# Fitting a minibinder to a chorismate mutase domain

The binder covers a largely helical surface on a chorismate mutase domain-containing protein from the Patescibacteria group. Leucine, isoleucine, valine and methionine side chains lie among charged residues there, and a few loop and strand residues complete the site. All structures and binding effects described here are computed, not measured.

Target sequence: MNLKLSTKNMIKTKSELLDEIYNTVHEEIIRMEIAMATLADVPDDKVIETVVKKSPLGAREENLTKKDILARYSEDIKKREKVLKIIKSMLNKEL

Starting binder, 83 residues: SSSSERSQIRILLSYLEEIKDSMSYARPRVVIRLIRRREREEEEESEEEEEEEEEELKRRLDEAEKRQDRRMLSLVKQLKALA

Co-folded model of the target and the binder:
Amino acid sequence: MNLKLSTKNMIKTKSELLDEIYNTVHEEIIRMEIAMATLADVPDDKVIETVVKKSPLGAREENLTKKDILARYSEDIKKREKVLKIIKSMLNKEL
Amino acid sequence: SSSSERSQIRILLSYLEEIKDSMSYARPRVVIRLIRRREREEEEESEEEEEEEEEELKRRLDEAEKRQDRRMLSLVKQLKALA
């Protein structure tokens, strides 16, 4: 007989779900901030990664410099901060 | 309240969709590669050992990114059930 019916596996309240999403998104921000900090002494114009992008003219390789990577991290962090703001507002209304 | 709550859930879902296609997971792998290169330049380690360690770190990072994606997908599904 299965005796694995735990509260953790069966039911999540809205608050618990929102907390998990908050923590998950917050961890992503922390990872990006750590990555940005570890790049502090790299020259801004150093190419770090090459990616393939599709365009109407076909596939192209794009070189991503440190400056490009930091700009993308900053944009991604801002998007995630908006998510955290919404979650916090929702959690505050429950009190 | 209930209408406002469902509206906020839909807004949250919209933002979560926007961040879902993120380049951020690939960037941690780039940072790890840069850290390994600086350590190699400062320390006299064999290139074979460093290549094996880099490949293992990339595998662990890739696995962590997949776990994160699965976790977020599960949370999004549960959030949609509230909307």

Binder helix 1 lies along target residues K79 to M90, helix 2 meets target L39 and I48, and helix 3 follows the target helix bearing L17, I21 and T24. Each variant is made from, and compared with, the working design, meaning the best one so far. All substitutions are in the binder.

## Helix 3 and the end of helix 1

What does L75Y/L79W do in helix 3? The pair is predicted to diminish binding greatly, so the starting design stays. Both binder leucines rest against target L17 and I21, and L75 also meets target E20. With the aromatic replacements, the binder has no reliable placement. The rings may be too bulky together for this patch, but this variant cannot separate their effects.

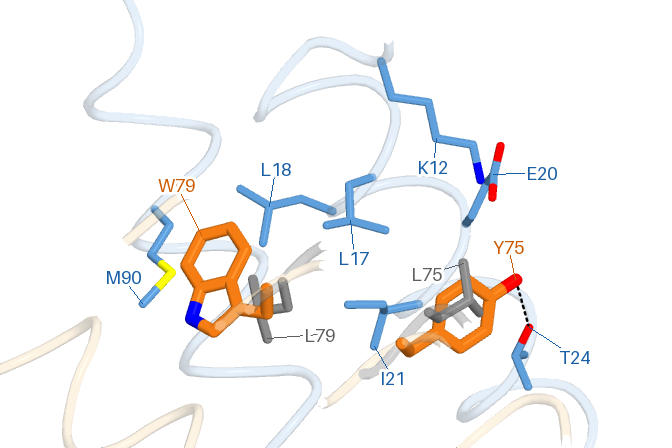
L75Y/L79W near target L17, E20, I21 and T24, with old side chains in gray, new ones in orange and target residues in blue. Throughout, dashed lines are the polar contacts of just the one model drawn; the text counts only contacts that most of the models share.

How does Y25Q, at the end of helix 1, fare? It is computed to be neutral and is not kept. Neither tyrosine nor glutamine holds a lasting contact with the target, which probably explains why a small amide can stand in for the ring.

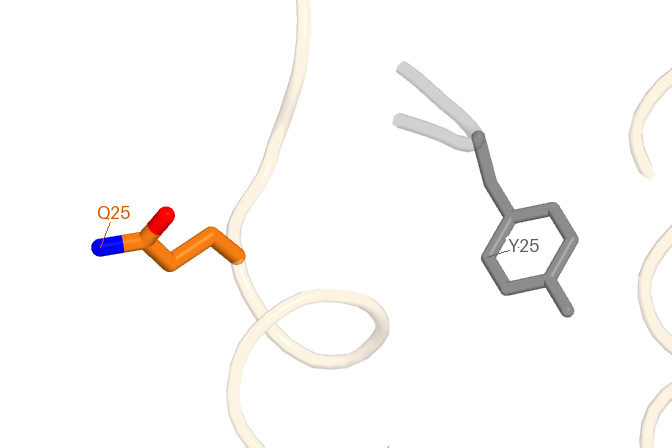
Y25Q, with the old binder overlaid on the new pose and no target residue near enough to draw.

What happens with E5Y/Q8F/S24Y/Y25K, spread over both ends of helix 1? Predicted binding is about the same, and the working design stands. Binder Y5 gives up the glutamate's salt bridge to target K14 but lies against K14 and M90. Binder F8 keeps the glutamine's contact with target M90 and adds I86 and K93.

Where serine made no stable contact, binder Y24 meets target I69, R72 and Y73 and forms a backbone hydrogen bond with D76. Binder K25 only grazes the target. The lost salt bridge might offset these additions, but a wider footprint clearly does not guarantee a predicted gain.

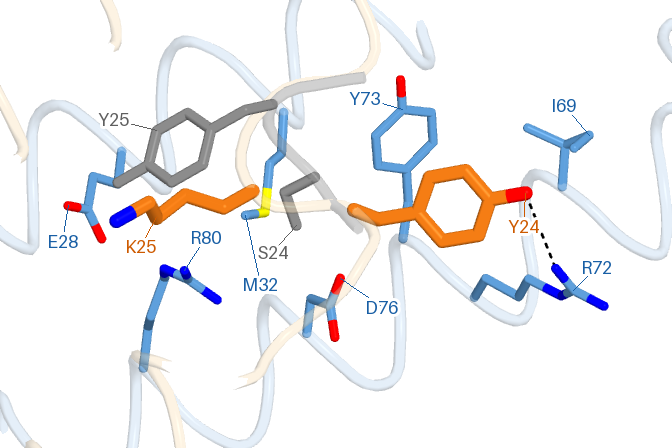
S24Y/Y25K with nearby target residues, including I69, R72, Y73 and D76.

## Helix 2 and its flanking helices

What comes of V31I/Q78W, in helices 2 and 3? The result is a predicted loss, and both are dropped. Binder residue 31 moves from target L39 to A35. Binder W78 retains the glutamine's contact with target L17 and reaches K12, while neighboring binder L79 loses target I21. The large ring may disturb the nonpolar fit beside it, although either substitution could be responsible.

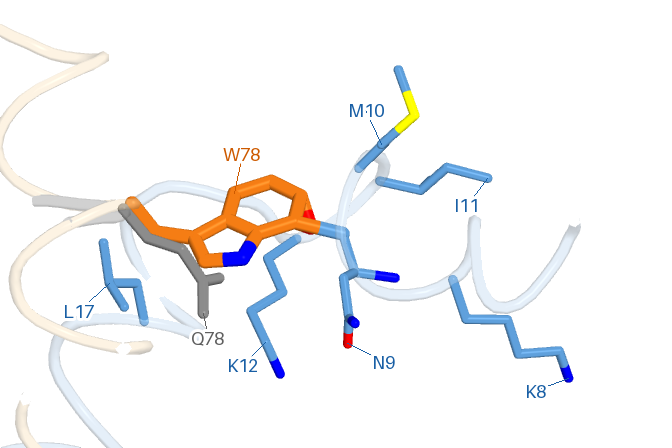
Q78W beside target K8 through K12 and L17.

Does P28N, at the start of helix 2, change anything? It has no appreciable predicted effect, so proline stays. The proline only brushes target Y73 and the asparagine finds no steady partner, suggesting that little rests on this side chain. Elsewhere, binder R71 gains a hydrogen bond to target T24 without evident benefit.

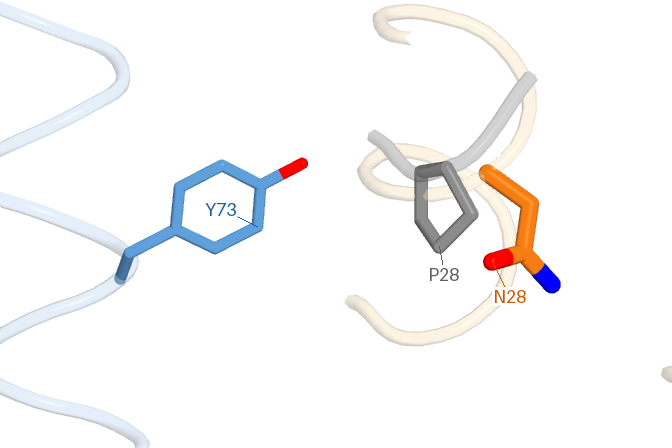
P28N next to target Y73.

How does the binder respond to S4D/L12S/E18D/V30I, in helices 1 and 2? This set is computed to be strongly unfavorable and is discarded. Beforehand, binder L12 nestles among target I86, I87 and M90, and binder E18 leans on target K79, while binder S4 and V30 make little or no contact. The variant cannot be placed with confidence. A small polar serine would poorly cover the nonpolar patch under the leucine, which makes L12S the likeliest cause, though it is not tested alone.

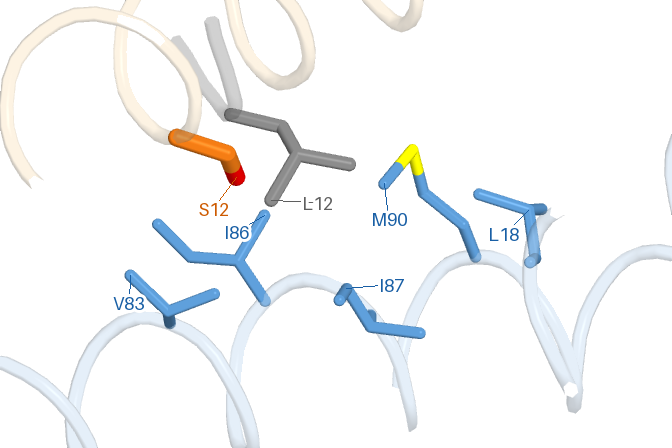
L12S among target L18, V83, I86, I87 and M90.

## Helix 3 and the middle of the interface

What does L75Y do by itself? It is predicted to boost binding and enters the working design. The tyrosine preserves the leucine's contacts with target L17, E20 and I21, and extends to touch and hydrogen-bond with T24. A ring tipped with a hydroxyl seems to suit a nonpolar patch with a polar edge, even though binder L16 loses target I21 and binder M72 loses target T24. The earlier predicted loss with L75Y/L79W therefore points to the tryptophan, alone or crowded against the tyrosine.

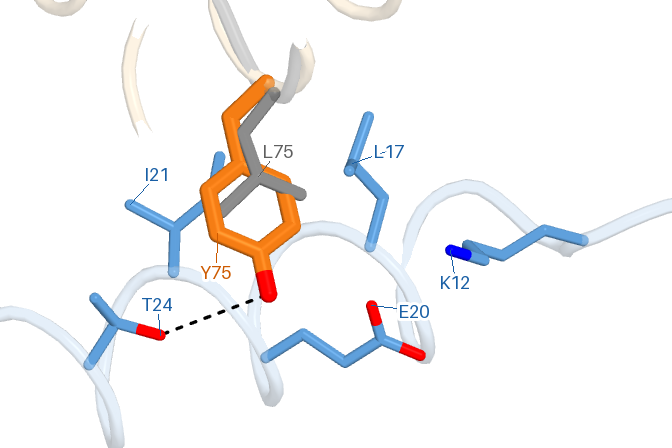
L75Y with target L17, E20, I21 and T24.

What follows from S22A/Y25H/L34H/L79Q, which involves all three helices? A large predicted loss follows, and none is retained. In the working design, binder S22 touches target D76 and hydrogen-bonds to R80, binder L79 covers target L17 and I21, and binder Y25 and L34 merely skim the surface. No dependable pose emerges for the variant. Alanine lacks serine's hydroxyl and glutamine brings a polar amide to a greasy patch, so either could plausibly contribute.

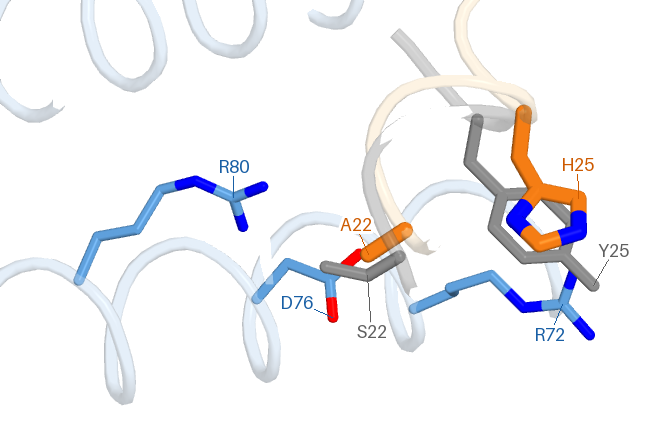
S22A/Y25H near target R72, D76 and R80.

Where does V30A/Y75F leave the design? Predicted binding is roughly unchanged, so V30 and Y75 remain. Binder A30 settles against target I48 and E49, where valine only grazed I48. Binder F75 touches the same target residues as tyrosine but cannot hydrogen-bond to T24. This suggests that the ring supplies much of the benefit at position 75, unless the alanine is compensating for the missing bond.

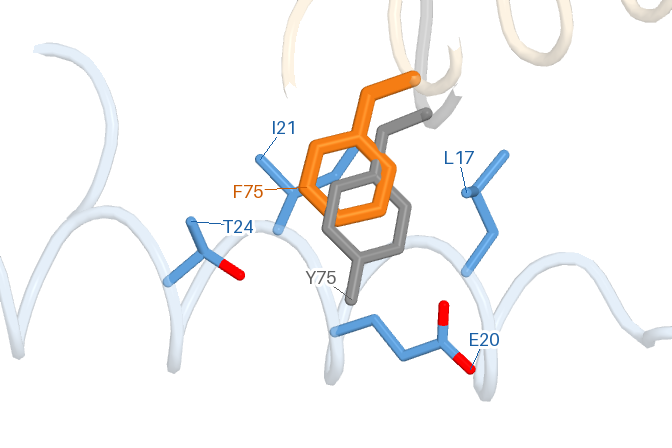
Y75F against target L17, E20, I21 and T24.

## Along helices 1 and 2

What is the effect of E18P/V31I/R38G/R71K? The combination is computed to be neutral and is set aside. It removes the salt bridges from binder E18, R38 and R71 to target K82, D41 and E27, respectively. Binder P18 and G38 make no lasting contact, K71 touches target T24, and binder residue 31 trades target T38 and L39 for A35. Those salt bridges may be worth little, as is common where water competes for charges. Because V31I is tolerated here, suspicion for the V31I/Q78W result also shifts toward the tryptophan.

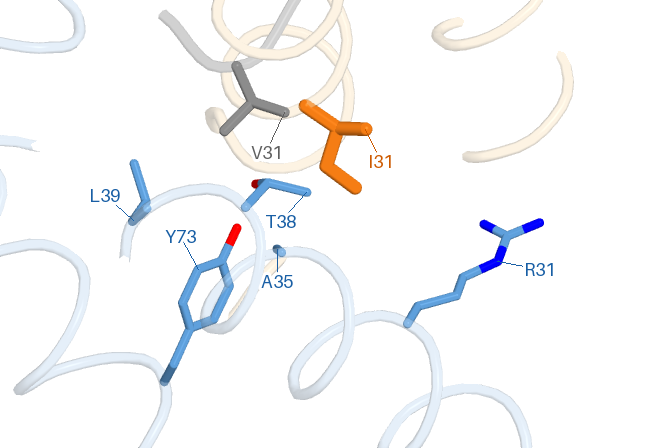
V31I surrounded by target R31, A35, T38, L39 and Y73.

And L16V/Y25M, both in helix 1? There is neither a predicted gain nor a loss, and the working design holds. Valine still reaches target V83, as the leucine did, and methionine gives up only the tyrosine's faint touch on target R72. The pair apparently preserves what these positions provide.

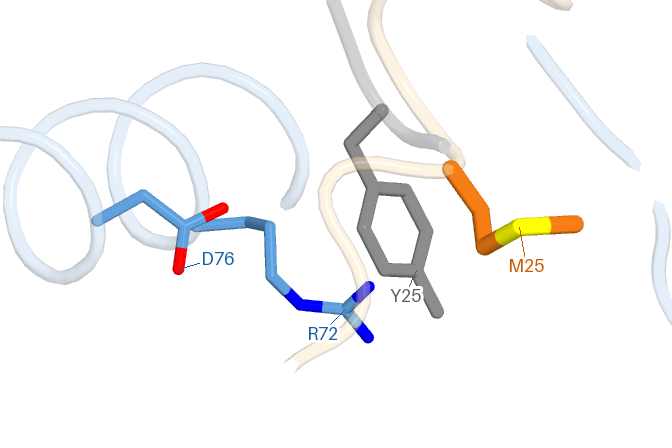
Y25M near target R72 and D76.

How does Y15G/E44G, in helix 1 and a loop, turn out? It is computed to be favorable, and both glycines are carried forward. Binder Y15 lay across target K82, V83 and I86, whereas G15 scarcely reaches V83. Binder residue 44 has no steady contact in either form, and binder R71 newly leans on target T24.

The contacts do not readily explain this result. Removing the ring might let the binder settle differently, but neither substitution is isolated. Glycine also tends to destabilize helices, so this is no general recipe.

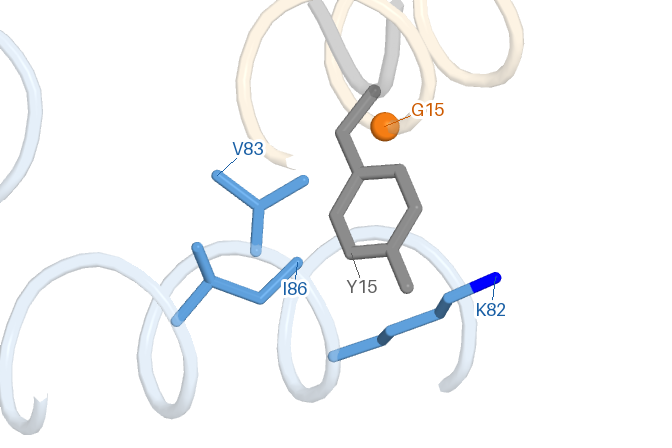
Y15G opposite target K82, V83 and I86.

What does Q8L/Y25Q/L34F/E45L bring? It brings a predicted gain, and all four join the working design. Binder L34 had no stable contact in the preceding design, but F34 fits against target L39, V42, K46 and I48. Binder L8 keeps the contact with target M90 and adds K93. Binder Q25 just brushes target R72, and binder loop residue 45 still has no steady partner.

The pose also shifts: binder V31 picks up target L39 and Y73, binder R33 forms a salt bridge with target E49, and binder R71 loses its bridge to target E27. Phenylalanine filling a mostly nonpolar site is an attractive explanation, but the credit belongs to the set.

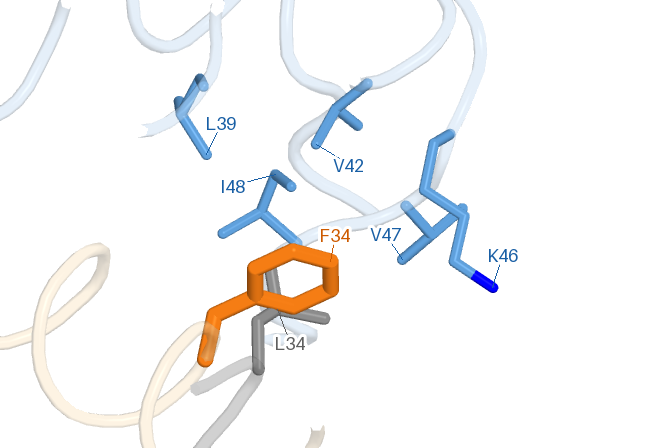
L34F with target L39, V42, K46, V47 and I48, the old binder overlaid on the new pose.

## Around target I86 and T38

Does I11A, in helix 1, matter? It is predicted to leave binding much as it is, and is not adopted. The isoleucine rests on target I86, which alanine hardly reaches. Binder L12 also loses that target residue, while binder S4 gains a hydrogen bond to target K93. Some loosening around I86 thus seems tolerable.

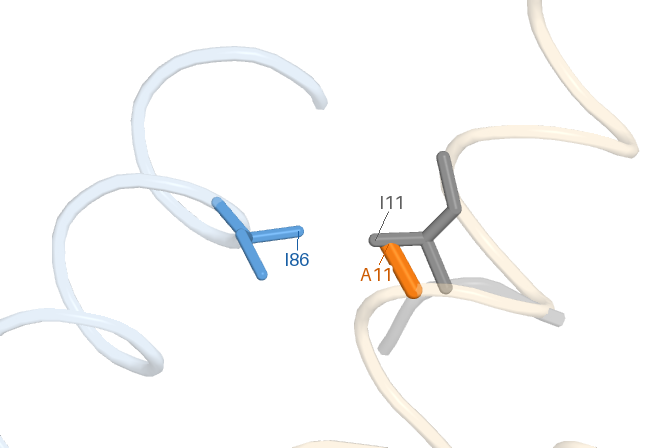
I11A beside target I86.

What about S3P/I35L, in helices 1 and 2? This pair is computed to be neutral, leaving the working design as it is. Binder residue 3 has no regular partner before or after, and leucine at 35 meets target T38 just as isoleucine does. Either nonpolar shape appears to serve.

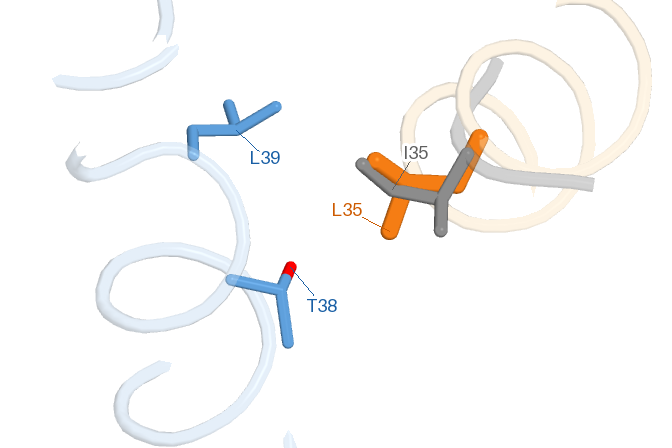
I35L next to target T38 and L39.

How does I11K/I35E/R71A/L82S, across all three helices, fare? It is predicted to diminish binding sharply and is rejected. Binder K11 keeps only a trace of the contact with target I86, binder E35 loses target T38, and binder S82 loses target K14. Binder A71 gives up a marginal touch on target T24. Other contacts go too, including the hydrogen bond from binder S22 to target D76.

Since alanine is tolerated at 11, losing that isoleucine's contact is unlikely to be the whole cause. Making several nonpolar interface residues charged or polar at once is a more plausible reason, though their shares are unknown.

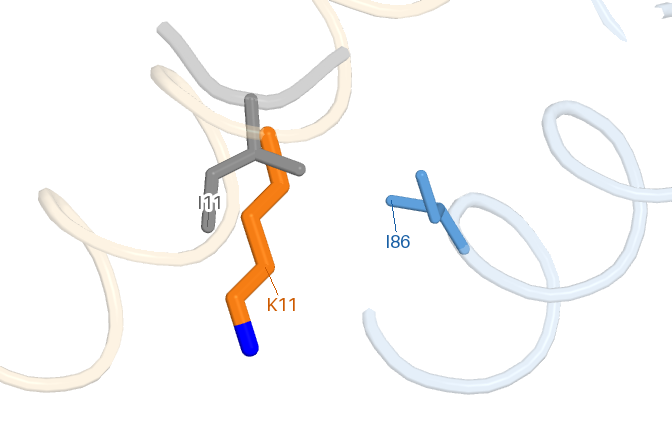
I11K beside target I86.

## The whole interface

The best design overall carries Q8L/Y15G/Y25Q/L34F/E44G/E45L/L75Y. It represents a large predicted gain over the start, and its interface is modelled with confidence.

Final sequence: SSSSERSLIRILLSGLEEIKDSMSQARPRVVIRFIRRREREEEGLSEEEEEEEEEELKRRLDEAEKRQDRRMLSYVKQLKALA

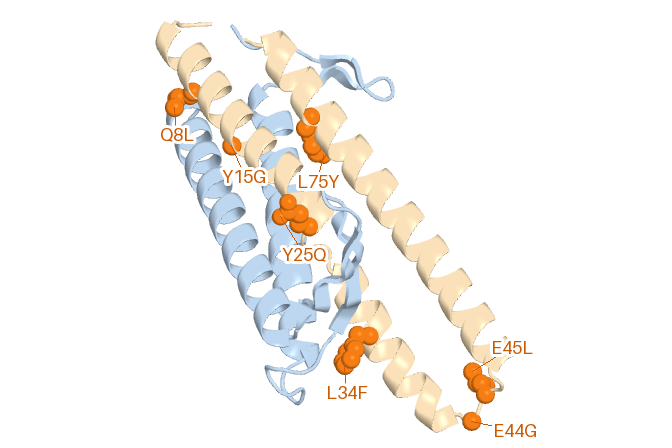
The final complex, with the target in pale blue, the binder in pale orange and side chains that differ from the start as orange spheres.

The predictions favor a binder that covers three largely nonpolar patches. At target L17, I21 and T24, they favor an aromatic ring at binder position 75 with leucine at 79, and L75Y is the only predicted gain traced to a single substitution. At target I86, I87 and M90, they favor keeping binder L12. At target L39, V42 and I48, they favor binder F34, with nonpolar residues nearby at 31 and 35. Binder S22, which hydrogen-bonds to the target, and a small residue at 15 also belong to the favored design, although all evidence for these positions other than 75 comes from combined substitutions.

Binder positions 25 and 28 tolerate change, and the salt bridges from 18, 38 and 71 look dispensable. The predictions argue against tryptophan at 78 or 79, against sets that put polar or charged residues in place of nonpolar contacts at 11, 12, 35, 79 and 82, and against judging a design by how much of the target it touches.